Substitutions in a nanobody against a Helicobacter RNA-binding protein

The surface that this nanobody covered on its target, an RNA-binding protein from Helicobacter, ran along a helix, through a short loop and onto the edge of a β-strand. It mixed exposed hydrophobic side chains with charged ones and open backbone groups. Every structure and every effect on binding described here was predicted by computer, and none was measured.

Target sequence: MQSIYVGNLCLSASWQQVMDLFAQYGDVISIRIIKNRQKCYAFIEMEQHNAEYAIQSLNEFMFLGRTLRVGLAKKEKE

Starting nanobody: QVQLQESGGGLVQAGGSLRLSCAASGTSFRKVYMGWYRQAPGKERELVASIYGDRNITYADSVKGRFTISRDNAKNTVYLQMNSLKPEDTAVYYCAVFVEPSDDDGYYKAYWGQGTQVTVSS

Residues are numbered sequentially along each chain, without an antibody numbering scheme. At the start, nanobody Y33 in CDR1 and F98 in CDR3 lay against the helix around target W15. Framework residues Y37, E44, R45, L47 and W112 covered target D20 through V28, while the later part of CDR3 followed target I29 through I33. Each round altered the baseline, meaning the best design so far.

Round 1. F29E and Y33L, both in CDR1, together gave a predicted gain. Nanobody position 29 had no steady contact with the target before or after. At position 33, leucine rested against target W15 and Q16 as tyrosine had, so a smaller aliphatic side chain could evidently cover that patch. The contacts did not reveal which substitution helped, and both entered the baseline.

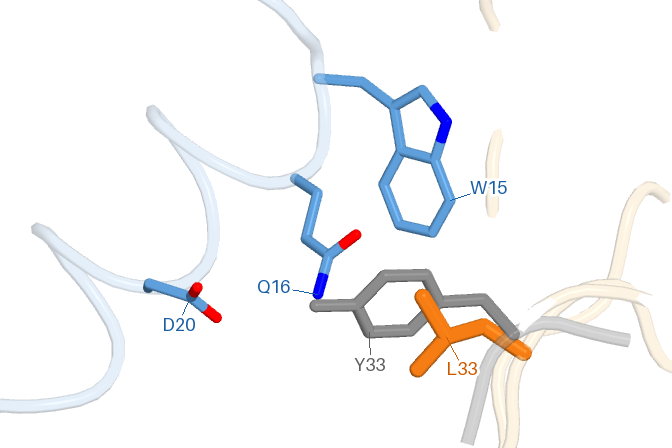
Y33L near target W15, Q16 and D20, with the old side chain gray, the new one orange and target residues blue, as in all close-ups. Throughout, dashed lines are the polar contacts of just the one model drawn; a bond that most other predictions lack is treated as absent in the text.

Round 2. G106N, in CDR3, ranked lower than the baseline. Asparagine kept the glycine's backbone hydrogen bond to target I33 and added a hydrogen bond to target R32, so the contacts did not explain the loss. Glycine allows backbone angles that other residues find costly, which may have mattered in this version of the loop.

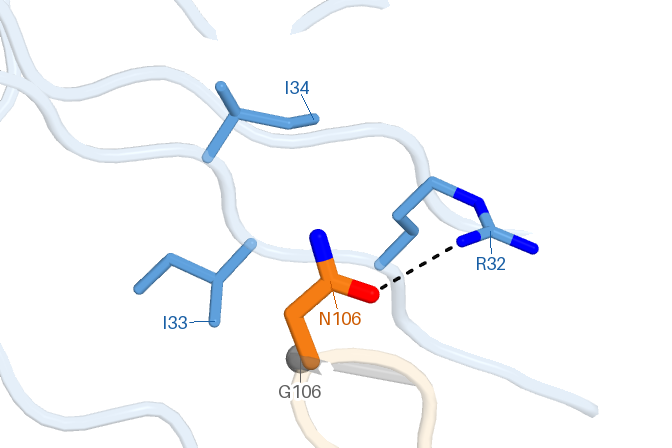
G106N with target R32, I33 and I34.

Round 3. With S50D in CDR2 and F98Y in CDR3, the modelled interface deteriorated sharply. Serine had hydrogen-bonded to target Q16 and phenylalanine had lain against target W15 and M19, but the variant could not be placed reliably. A new charge near the helix or a hydroxyl in a hydrophobic patch could each have been responsible.

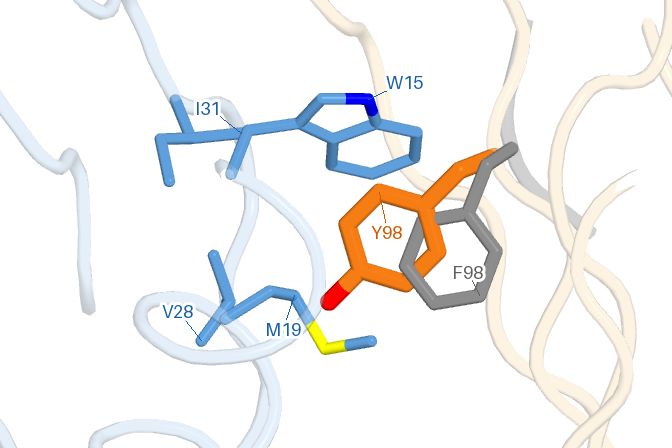
F98Y with target W15, M19, V28 and I31.

Round 4. Y107L, in CDR3, produced a predicted loss. Leucine touched the same target residues as tyrosine, S30 and R32. A flat aromatic ring can stack against an arginine's guanidinium group, and a branched aliphatic side chain was plausibly a poorer partner on this polar side of the strand.

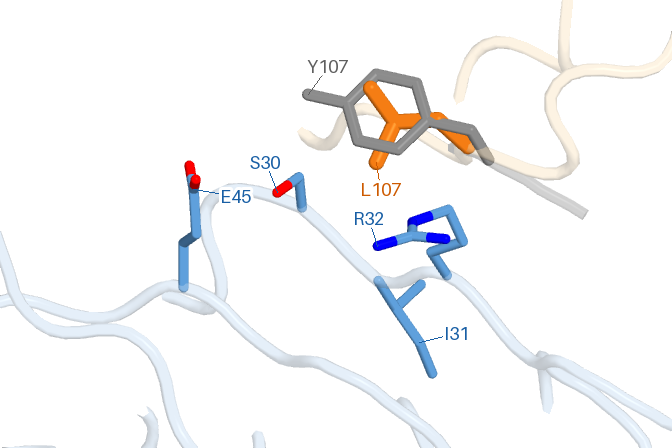
Y107L with target S30, I31, R32 and E45.

Round 5. The CDR3 pair G106L and Y108F ranked far worse. In the baseline, these positions made backbone hydrogen bonds to target I33 and I31 respectively, and the tyrosine also lay against target W15 and I31. No dependable arrangement emerged for the variant, so the cost of replacing the glycine could not be separated from that of removing the hydroxyl.

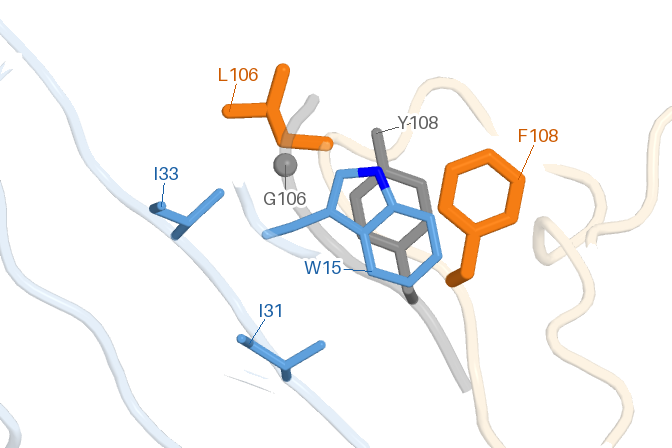
Y108F and G106L laid onto the earlier design's pose, with target W15, I31 and I33.

Round 6. L33R and F98L were expected to reduce affinity greatly. Both original side chains had touched target W15, with L33 also reaching target Q16 and F98 reaching target M19. The variant's position on the target was uncertain. Adding a charge while removing an aromatic ring may have spoiled the hydrophobic cover over the tryptophan.

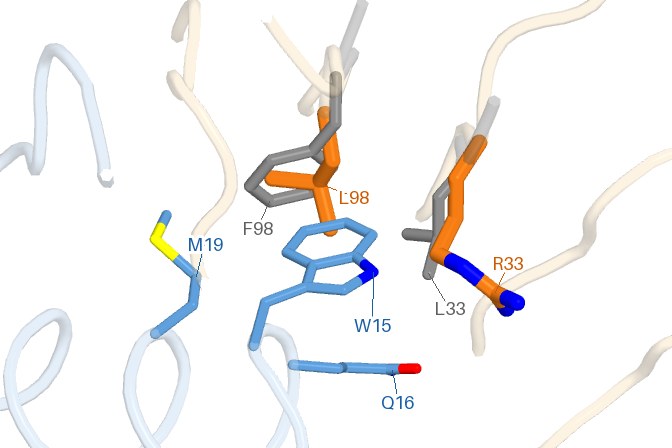
L33R and F98L laid onto the earlier design's pose, with target W15, Q16 and M19.

Round 7. A large predicted loss followed S50G in CDR2. The serine's hydrogen bond to target Q16 disappeared, and although nanobody Y52 took up a hydrogen bond to that glutamine, L33 lost touch with it. Nanobody Y108 also came away from target I31. These wider shifts suggested that serine helped hold its neighbours in place, a job for which flexible glycine is poorly suited.

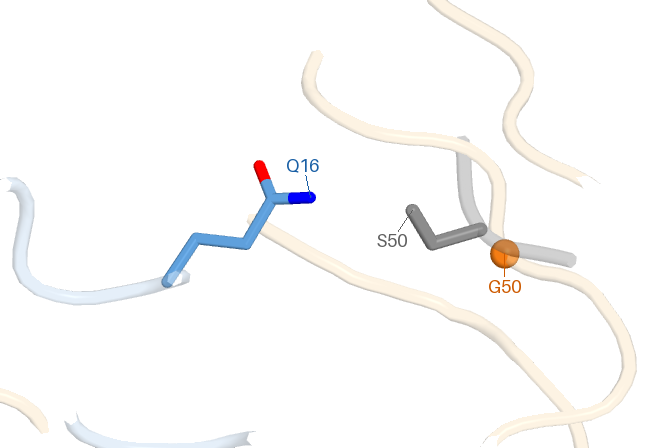
S50G with target Q16.

Round 8. F98W, in CDR3, ranked far lower. Tryptophan retained the contacts with target W15 and M19 and extended to target V28 and I31, while nanobody Y37 gained contact with target M19. However, nanobody Y108 lost its side-chain contact with target I31, and L47 left target D20. The larger ring probably crowded the patch, gaining surface at its neighbours' expense.

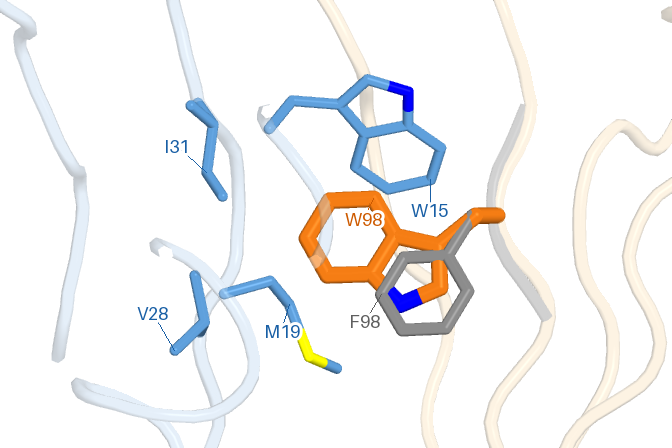
F98W with target W15, M19, V28 and I31.

Round 9. Y107Q and A110V, both in CDR3, made the modelled interface deteriorate markedly. Glutamine kept contact with target R32 but not S30. Valine preserved the backbone bond to target I29 and added contacts with target M19, V28 and I29. Further along the strand, the salt bridge from nanobody D104 to target R32 and the backbone bond from G106 to target I33 both vanished. Either substitution could have loosened the loop.

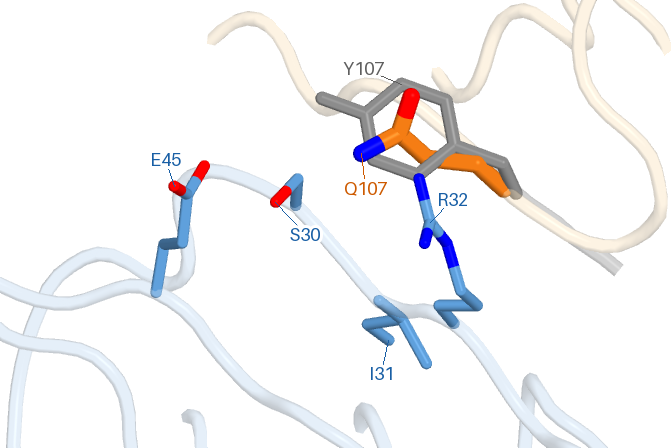
Y107Q with target S30, I31, R32 and E45.

Round 10. Y108N, in CDR3, brought a large predicted loss. Tyrosine had spanned target W15 and I31, linking helix and strand, and with asparagine the complex could not be modelled with confidence. A short polar side chain presumably could not cover those two hydrophobic residues, even though its backbone remained capable of hydrogen bonding.

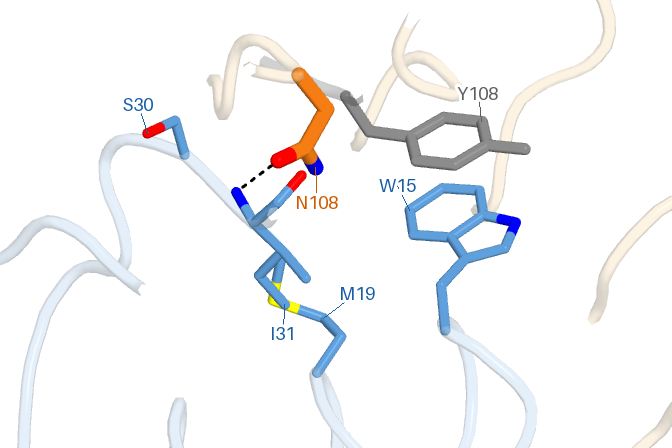
Y108N with target W15, M19, S30 and I31.

Round 11. The CDR2 substitution Y52W ranked much worse than the baseline. Tyrosine had made no steady contact with the target, whereas tryptophan reached target W15. That added contact did not account for the result, though a bulkier ring may have been hard to accommodate beside the other residues around W15.

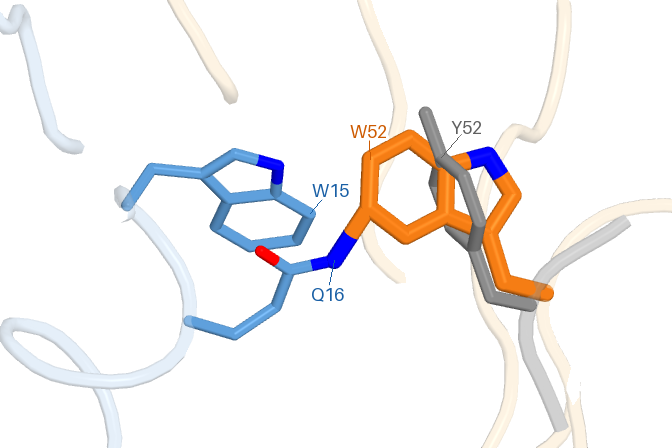
Y52W with target W15 and Q16.

Round 12. With A110G in CDR3, the modelled interface improved. The backbone hydrogen bond to target I29 remained, nanobody L33 and Y37 gained contact with target M19, and Y37 also met target A23. Removing the methyl group may have let the nanobody settle closer to the helix, although the Y37 contacts had also appeared in losing variants. G110 joined the baseline.

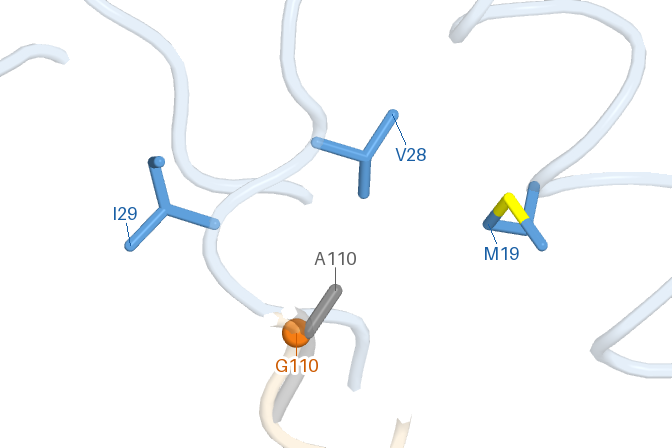
A110G with target M19, V28 and I29.

Round 13. Combining S50T in CDR2 with G110M in CDR3 was expected to reduce affinity severely. In this baseline, S50 had no steady target contact and G110 bonded to target I29 through its backbone. The variant found no reliable placement. A long methionine where even a methyl group had been unfavorable was a plausible cause, but threonine could also have contributed.

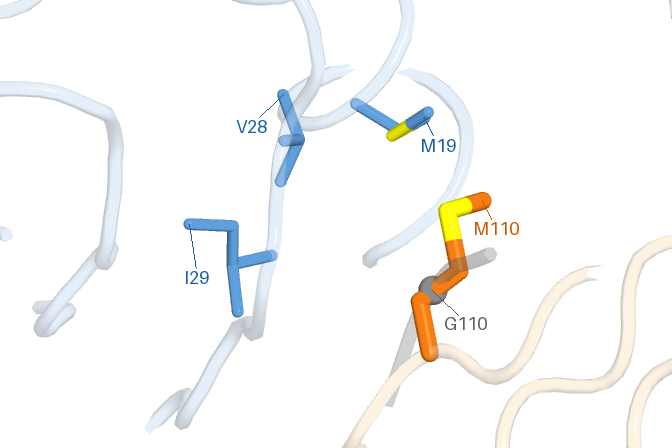
G110M with target M19, V28 and I29.

Round 14. L33P in CDR1, paired with S50T in CDR2, ranked far lower. Leucine had touched target W15, Q16 and M19, whereas proline reached only W15. Threonine, like serine, made no steady contact. Nanobody V32 also lost target W15, and F98 lost target V28. Proline's short ring and constrained backbone may have disturbed this region, though its effect was not isolated.

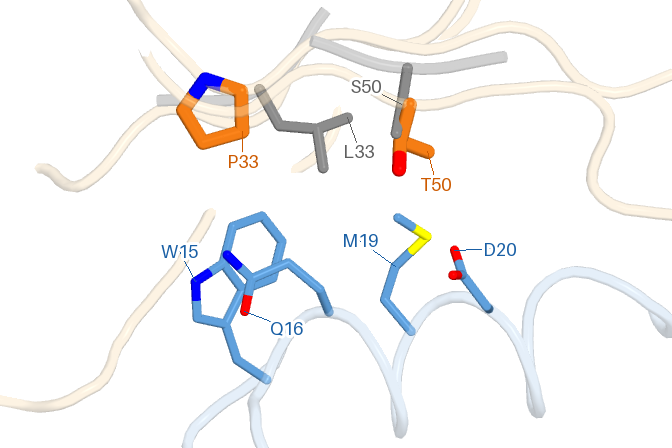
L33P and S50T with target W15, Q16, M19 and D20.

Round 15. G106Q and Y108V, in CDR3, resulted in a predicted loss. The backbone bonds to target I33 and I31 survived, but valine's side chain touched target W15 without reaching I31. Nanobody D105 gained a salt bridge to target R32, while V32 lost target W15 and both L33 and Y37 lost target M19. The new charge pair apparently did not make up for the thinner hydrophobic cover.

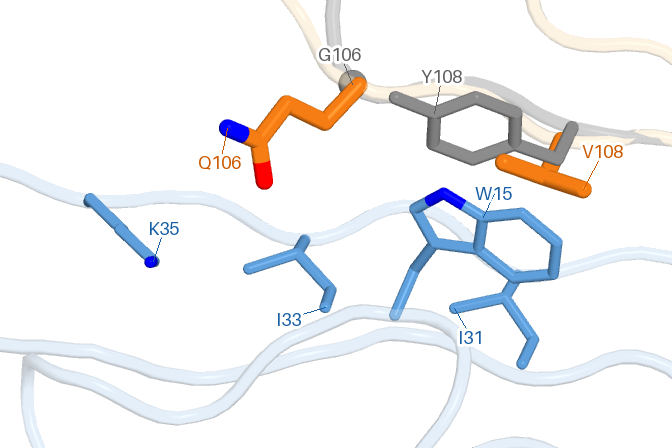
Y108V and G106Q with target W15, I31, I33 and K35.

Round 16. D105P and G106N, adjacent in CDR3, ranked higher. Aspartate had only grazed target R32, and proline made no steady contact, while asparagine kept the backbone bond to target I33. Nanobody R45 gained hydrogen bonds to the backbone of target A23 and G26, although its close packing with A23 was lost, as was the contact of L33 with target M19. G106N alone had lost in round 2, so proline may have shaped the loop to suit it, but G110 was also new since then. Both substitutions were carried forward.

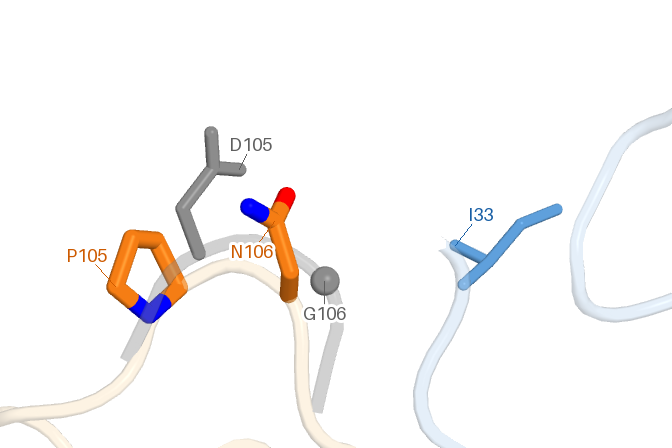
G106N and D105P with target I33.

Round 17. The modelled interface deteriorated with L33G in CDR1 and Y108R in CDR3. Glycine gave up leucine's contacts with target W15 and Q16. Arginine kept contact with target W15 and the backbone bond to target I31, but no longer lay against that isoleucine. Nanobody Y52 also lost a hydrogen bond to target W15. Both substitutions reduced hydrophobic cover, and either could have caused the decline.

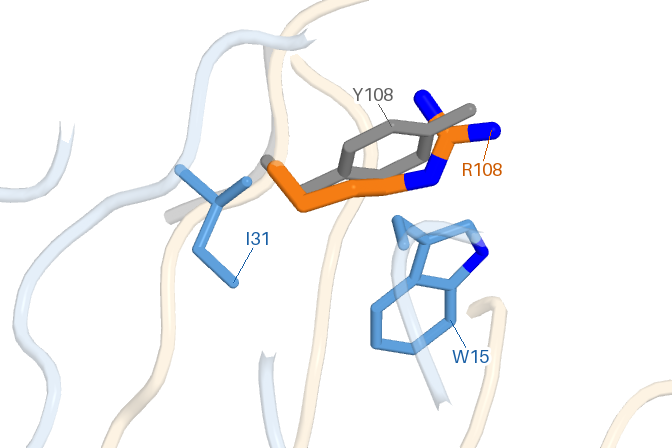
Y108R with target W15 and I31.

Round 18. Y108L, in CDR3, led to a large predicted loss. Leucine preserved tyrosine's contacts with target W15 and I31, including the backbone bond. Elsewhere, contacts shifted: nanobody V32 and L33 left target W15 and E44 left target Y25, while L33 gained target M19 and F98 gained target I31. Tyrosine's shape may have helped seat the whole interface, although the contacts did not explain why leucine cost more than the paired substitutions of rounds 15 and 17.

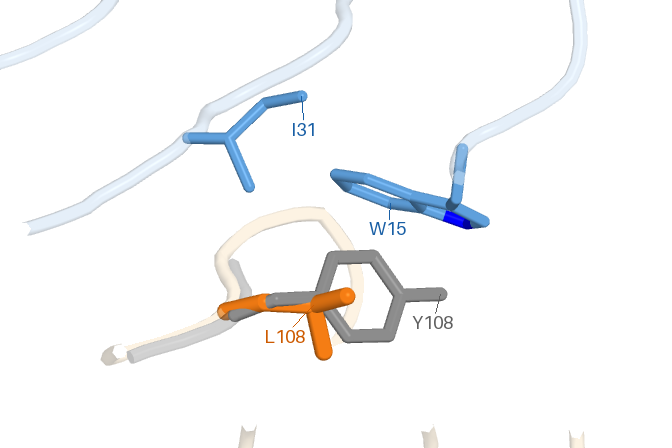
Y108L with target W15 and I31.

The best design overall came from round 16 and carried F29E, Y33L, D105P, G106N and A110G. It ranked far better than the starting nanobody, and its interface was predicted with confidence.

Final nanobody: QVQLQESGGGLVQAGGSLRLSCAASGTSERKVLMGWYRQAPGKERELVASIYGDRNITYADSVKGRFTISRDNAKNTVYLQMNSLKPEDTAVYYCAVFVEPSDDPNYYKGYWGQGTQVTVSS

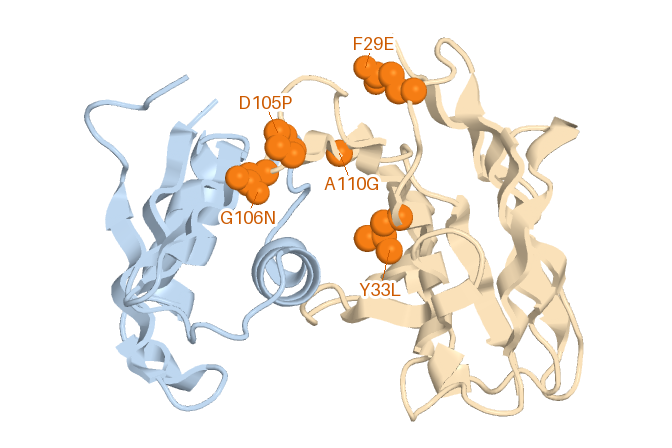
The final complex, with the target pale blue, the nanobody pale orange and side chains that differ from the start shown as orange spheres.

For this target, the predictions favored a closely fitted hydrophobic cover over target W15, M19, V28 and I31. Nanobody L33, F98 and Y108 supplied much of it, with leucine suiting position 33 and no tested replacement improving on phenylalanine at 98 or tyrosine at 108. Beside them, the small S50 and the phenolic Y52 were favored, ending up hydrogen-bonded to target Q16 and W15 respectively.

Along the strand, the favored designs paired the backbones of nanobody 106, 108 and 110 with target I33, I31 and I29. Glycine did best at 110, and asparagine at 106 gained only in the design that also held P105 and G110. Target R32 was met by an aromatic ring at nanobody 107 and an acidic side chain at 104. The framework contacts, including Y37 to target D20, E44 to target Y53, R45 to target D27 and W112 to target V28, were present in both the starting and final designs, but those positions were never varied.

The predictions disfavored larger rings at nanobody 52 and 98, non-aromatic residues at 107 and 108, and glycine at 50. Variants that put a bulky side chain at 110 also ranked poorly, though always with a second substitution. Extra contacts at a substituted position often accompanied a loss, so fit across the whole interface appeared to matter more than any single added touch.